The starting design is a 64-residue helical minibinder, modelled against a largely helical patch of its target, a bacterial DUF86 domain-containing protein.

Target sequence: MTERKKLTLAQKIQQLQGFTKALLDLQKKVHQKQFLSDEILRRGIERYLQLSLEAVLDISNTIINEESLEKPNEYKDAILILGQAGILPKKFAEKFAPAAGFRNILVHDYVQLDVKKVFAHFKQDAKDIEIFLKHILKYLKQQ

Starting design: MRKLYARILRRIAAGRSPAVLEALAADGDDDDDVSHPDLVKAFGALTPEEQDEAFARLIRELNQ

Co-folded model of the target and the binder:
Amino acid sequence: MTERKKLTLAQKIQQLQGFTKALLDLQKKVHQKQFLSDEILRRGIERYLQLSLEAVLDISNTIINEESLEKPNEYKDAILILGQAGILPKKFAEKFAPAAGFRNILVHDYVQLDVKKVFAHFKQDAKDIEIFLKHILKYLKQQ
Amino acid sequence: MRKLYARILRRIAAGRSPAVLEALAADGDDDDDVSHPDLVKAFGALTPEEQDEAFARLIRELNQ
Repeated sequence: MTERKKLTLAQKIQQLQGFTKALLDLQKKVHQKQFLSDEILRRGIERYLQLSLEAVLDISNTIINEESLEKPNEYKDAILILGQAGILPKKFAEKFAPAAGFRNILVHDYVQLDVKKVFAHFKQDAKDIEIFLKHILKYLKQQ
Repeated sequence: MRKLYARILRRIAAGRSPAVLEALAADGDDDDDVSHPDLVKAFGALTPEEQDEAFARLIRELNQ
């Protein structure tokens, strides 16, 4: 991996760490009733989730390219590919892969999405991103 | 929350976004009097970059 590519990846990881910490800290203060009733707060949380999941996919695709792994397609996403390569634990990758689908929902204007389901993603995805980061950092130390 | 939102919106709009200031002006100068619908309207008048700045400020305030 070139020095420029290492620097770019480190910057994306640092950005994701910041988003993840902010979301995890917010979970302690934002309860379901407030989330359901305050669309300004909800929009902010949705935006940070979107940016976080985009960073997850960007990091994953960078590693896939550097390791010359199978390219993602409609049948196998980047997170599952990292699981098959042993960079993520396989069972964790299977659990976390649906987050890529949720990112698509946030981007493609699925305004019909149940806000209770968005709240569930807020509670779960930040925790899973933290686990993702742990394994990515371990992988990078071994490089 | 309404008082916090109004302060954030005024700070972001200062000298940059007349539409936001117009939406807030309907309720006068008192941040406690700005209604939630007017805050939603003012927020919607921000550019995407201004919205991201507003979210960053909101999240910092909530997490301090």

Binder Y5, in helix 1, hydrogen-bonds to target D38, while helix 3 rests on target D38, E39 and I40. Along helix 4, binder D52 forms a salt bridge with target R47, and binder F55, L58, I59, L62 and N63 cover a surface that includes target L26, L41, G44 and Y48.

All structures and effects on binding here are computed predictions, with no laboratory measurement behind them. Each substitution is made in the template, meaning the best binder so far.

## Design 1: L58->I

Q: Binder L58, in helix 4, rests against target L41. What does L58->I do to the interaction?

A: It is predicted to tighten it. I58 only grazes target I40, but binder Q64 gains a backbone hydrogen bond to target K29, so the helix end may settle differently. I58 enters the template.

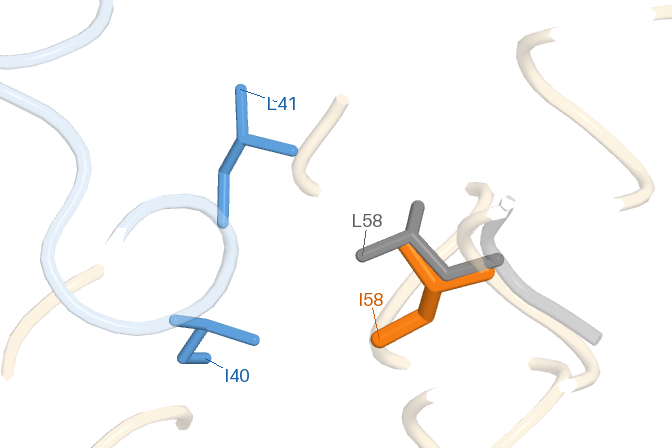
L58->I beside target I40 and L41, with the old side chain gray, the new one orange and target residues blue. Only one of the repeated predictions is pictured each time, with dashes for its possible hydrogen bonds; a bond that most other predictions lack is treated as absent in the text.

## Design 2: L39->H

Q: Binder L39, in helix 3, just brushes target I40. Is the L39->H variant predicted to be the better binder?

A: No, it is predicted to be far worse. H39 still brushes target I40, but the binder shifts, losing its H36 contact with target D38 and its Q64 bond to target K29. A polar ring may fit poorly where leucine helps seat the helix.

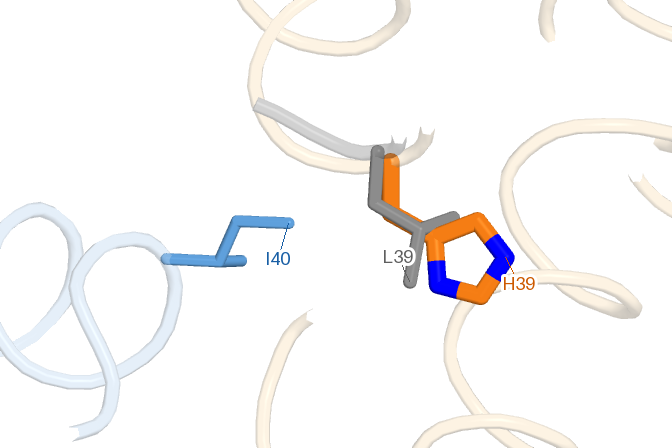
L39->H beside target I40.

## Design 3: Q51->D

Q: Binder Q51, in helix 4, makes glancing contact with target R43. Does Q51->D weaken binding?

A: Yes, severely, in the prediction. The binder cannot be placed reliably, so there are no contacts to explain why. An acid near an arginine evidently does not guarantee a gain.

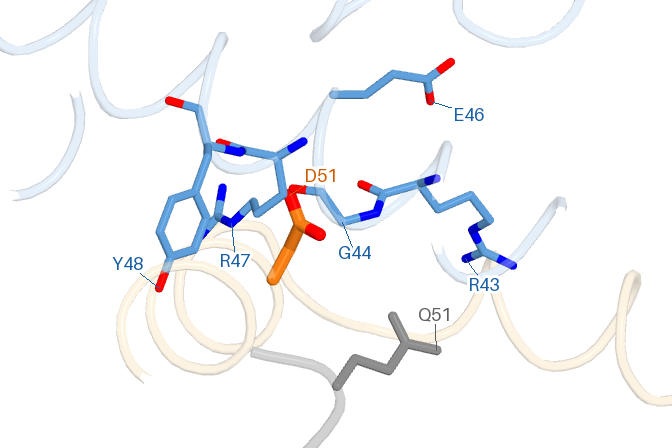
Q51->D laid onto the template's pose, near target R43, G44, E46, R47 and Y48.

## Design 4: F43->L

Q: In the template, binder F43 of helix 3 leans on target R43. With F43->L, does the binder hold on any differently?

A: Yes, it is expected to hold on better. L43 meets both I40 and R43 of the target, and binder H36 also reaches target I40. A smaller hydrophobic side chain probably lets helix 3 sit more snugly. L43 is carried forward.

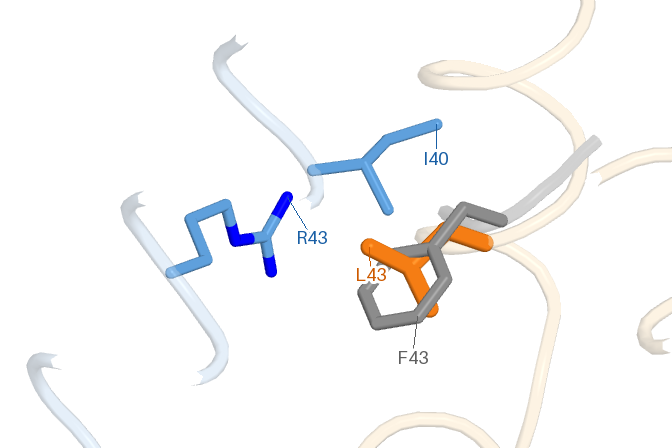
F43->L with target I40 and R43.

## Design 5: Y5->M

Q: Binder Y5 hydrogen-bonds to target D38 and lies against both D38 and I40. What does Y5->M do to the interaction?

A: It greatly loosens the modelled interaction. M5 keeps contact with target I40, which binder L39 now meets too, but it neither bonds to nor covers target D38. Methionine seems to replace only part of what tyrosine supplies.

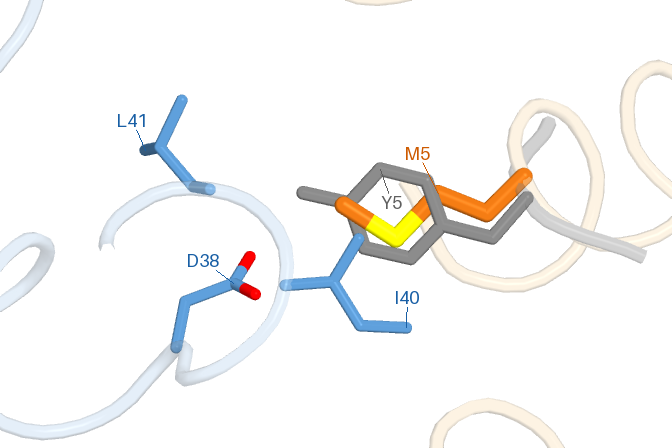
Y5->M near target D38, I40 and L41.

## Design 6: L43->E

Q: Binder L43 sits against target I40 and R43. Is L43->E predicted to make a better binder?

A: No, a much worse one, with no trustworthy placement on the target. Glutamate could in principle pair with target R43, but it plausibly suffers beside the target's hydrophobic I40 and acidic D38 and E39.

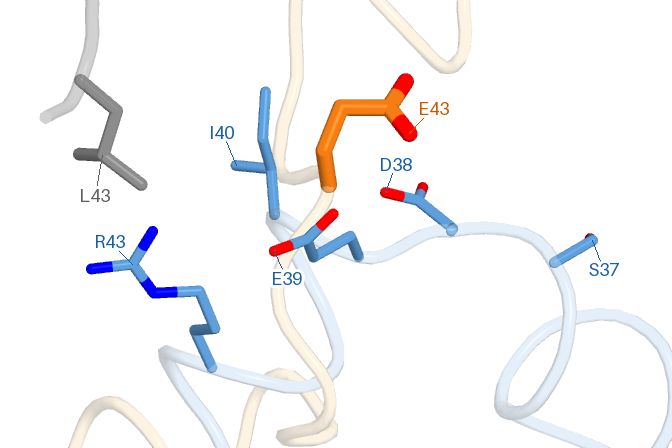
L43->E laid onto the template's pose, near target S37, D38, E39, I40 and R43.

## Design 7: Y5->N

Q: Binder Y5 covers target D38 and I40 and hydrogen-bonds to the former. Does Y5->N weaken binding?

A: Yes, predicted binding falls sharply. N5 keeps the hydrogen bond and the I40 contact but no longer packs against D38. Binder H36 and V40 lose target I40, and new contacts from binder M1 and L39 do not compensate. The hydrogen bond appears insufficient without tyrosine's ring and reach.

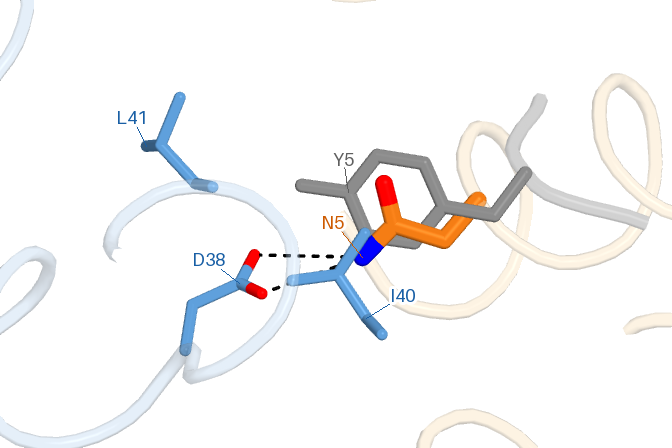
Y5->N near target D38, I40 and L41.

## Design 8: D52->A

Q: Binder D52, in helix 4, forms the salt bridge with target R47. If we swap in D52->A, does the hold change?

A: Yes, the binder is predicted to hold far less well. A52 scarcely reaches target R47, although binder I59 gains contact with target G44. The missing charge pair is the likely cause.

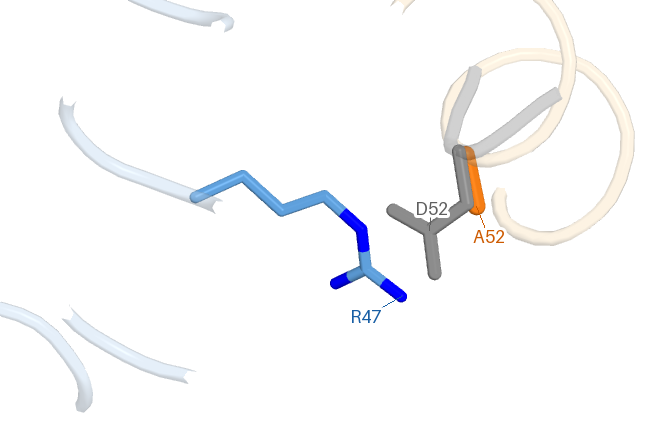
D52->A with target R47.

## Design 9: V20->A

Q: Binder V20, in helix 2, has no consistent contact with the target. What does V20->A do to the interaction?

A: It tightens the computed interaction. A20 makes no stable contact either, though binder L39 now settles against target I40. The contacts do not really explain the gain, which may come from packing within the binder. A20 joins the template.

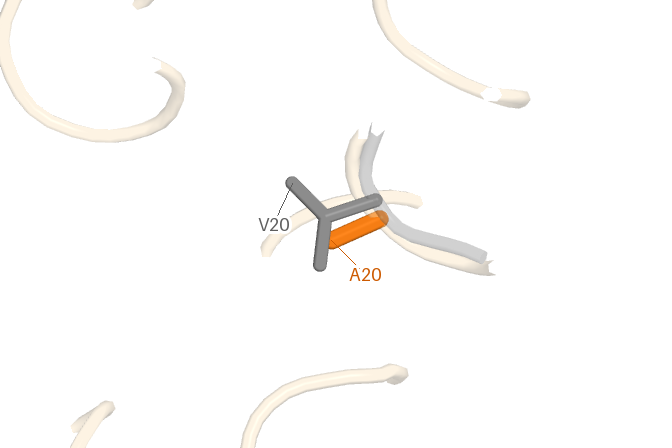
V20->A, with no target residue near enough to draw.

## Design 10: Y5->I

Q: Binder Y5 still bonds to target D38 and rests on D38 and I40. Is the Y5->I variant predicted to bind better?

A: No, far worse by prediction. I5 touches only target I40, while binder M1 picks up target L41 and binder L43 picks up target I40. These hydrophobic gains apparently cannot repay the loss at target D38.

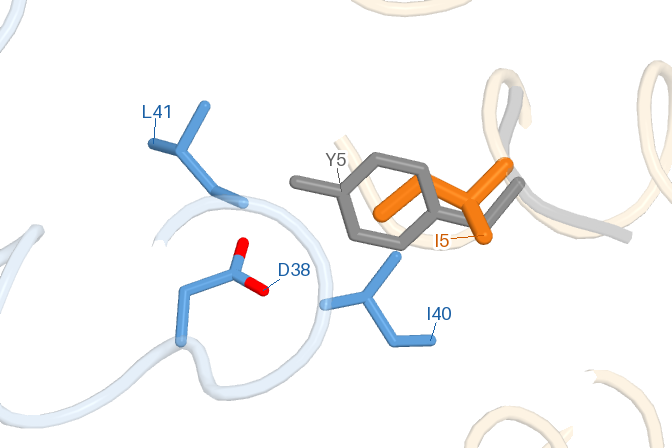
Y5->I near target D38, I40 and L41.

## Design 11: Y5->V

Q: Y5->V puts a small branched side chain where binder Y5 spans target D38 and I40. Does it weaken binding?

A: Yes, the predicted loss is large. V5 retains target I40 and binder I59 gains target G44, but valine has no group to bond with target D38 and is probably too short to cover it.

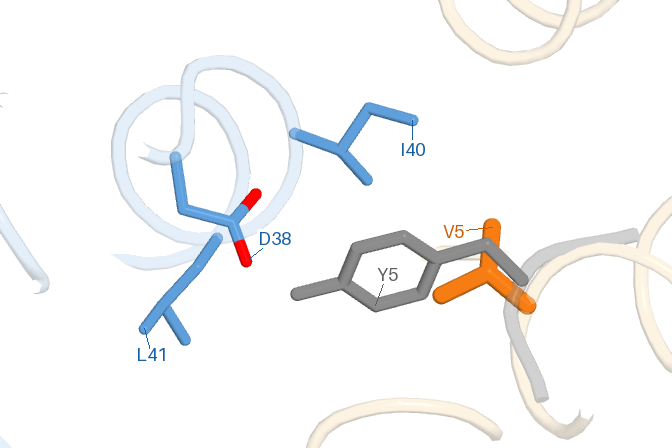
Y5->V near target D38, I40 and L41.

## Design 12: L39->Y

Q: Binder L39 now nestles against target I40. With L39->Y, does the binder hold on any differently?

A: Yes, its modelled hold weakens. Y39 keeps target I40 and binder L43 gains it, but binder H36 loses target D38 and I40, along with the hydrogen bond it makes in this template to the backbone of target E39. As with histidine, a ring here seems to unseat H36, one helical turn away.

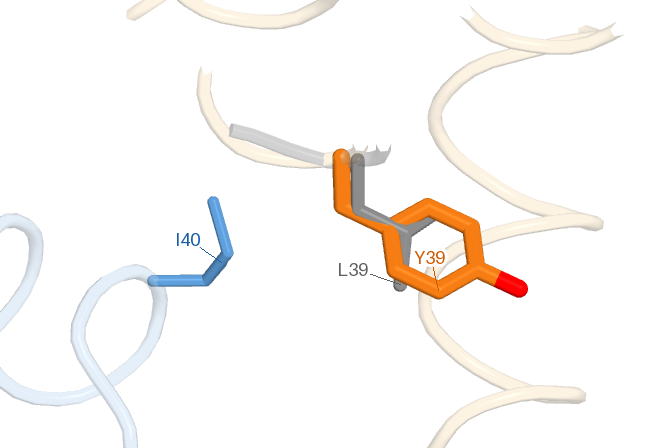
L39->Y beside target I40.

## Design 13: V40->E

Q: Binder V40, in helix 3, lies across target E39 and I40. What does V40->E do to the interaction?

A: It is predicted to loosen it. E40 still touches target I40 but brings its negative charge close to target E39. Repulsion may explain why binder H36 also loses target D38 and its bond to the target backbone.

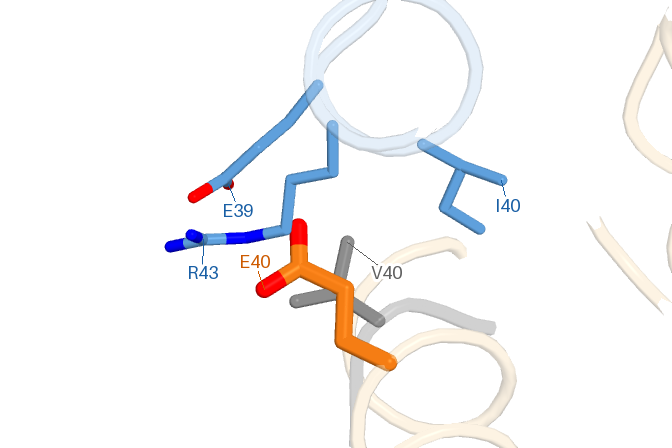
V40->E with target E39, I40 and R43.

## Design 14: L43->F

Q: Binder L43 currently leans on target R43. Is L43->F, which restores the starting residue, predicted to give the better binder?

A: No, it is predicted to be worse. F43 touches target I40 and R43, but binder H36 and L39 both lose target I40. The larger ring probably makes its contact at its neighbours' expense, in agreement with design 4.

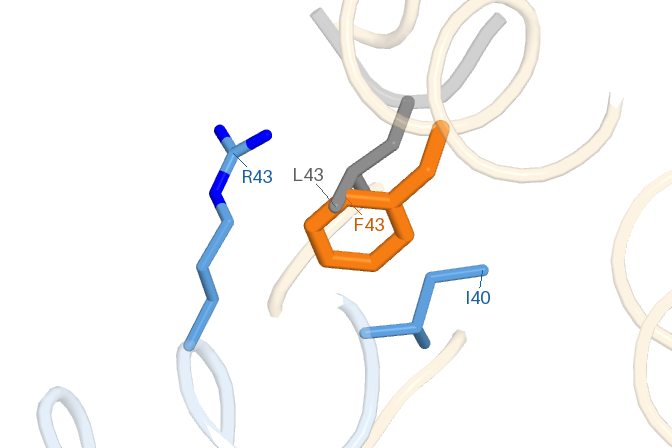
L43->F with target I40 and R43.

## Design 15: Q51->W

Q: Binder Q51 only skims target R43. Does Q51->W weaken binding?

A: Yes, expected binding is much weaker. W51 presses on target I40, R43 and G44, and binder F55 gains target L26, L41 and Y48. However, binder H36 loses target D38 and its backbone partner E39, and binder V40 loses target E39 too. Added bulk on helix 4 may lever helix 3 out of place.

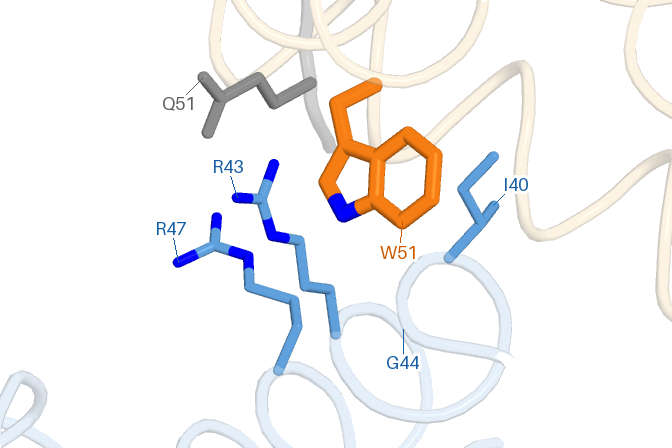
Q51->W with target I40, R43, G44 and R47.

## Design 16: Q51->Y

Q: If Q51->Y replaces that same glutamine, with its light touch on target R43, does the hold change?

A: Yes, the predicted hold is far poorer. Y51 hardly touches target R43, and although binder F55 gains target I40, binder H36 and V40 lose the same contacts as with tryptophan. Since aspartate also fares badly, glutamine's slim, neutral side chain may be what suits this position.

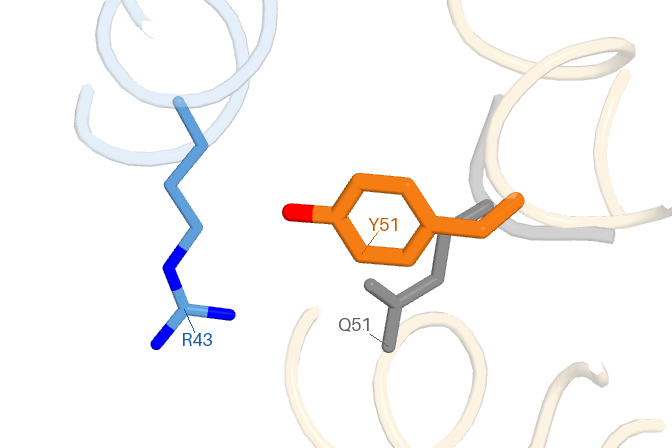
Q51->Y beside target R43.

## What the target wants

The best overall is design 9, which carries L58->I + F43->L + V20->A. It is predicted to bind far better than the starting design, with a confidently modelled interface.

Final design: MRKLYARILRRIAAGRSPAALEALAADGDDDDDVSHPDLVKALGALTPEEQDEAFARIIRELNQ

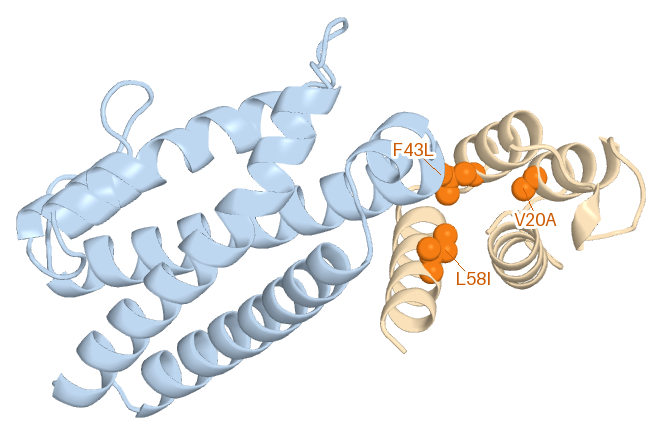
The final complex, with the target pale blue, the binder pale orange and the substituted side chains A20, L43 and I58 as orange spheres.

Around target D38, E39 and I40, the predictions favor tyrosine at binder position 5, where it both packs and hydrogen-bonds. They also favor modest aliphatic side chains on helix 3, namely L39, V40 and L43, which appear to leave binder H36 free to touch target D38 and I40 and bond to the backbone of target E39.

On helix 4, they favor an acid at position 52 facing target R47, glutamine at 51 and isoleucine over leucine at 58. Binder F55 lies over target R43, G44 and R47, hydrophobic binder I59 and L62 cover target L26, and binder N63 bonds to the target backbone, though none of these four is varied here. Away from the interface, alanine is preferred to valine at binder position 20.

The predictions argue against acids at binder positions 40, 43 and 51, rings at 39, 43 and 51, and giving up binder Y5 or D52. Extra contacts elsewhere do not appear to pay when they cost the binder its fit around target D38, E39 and I40.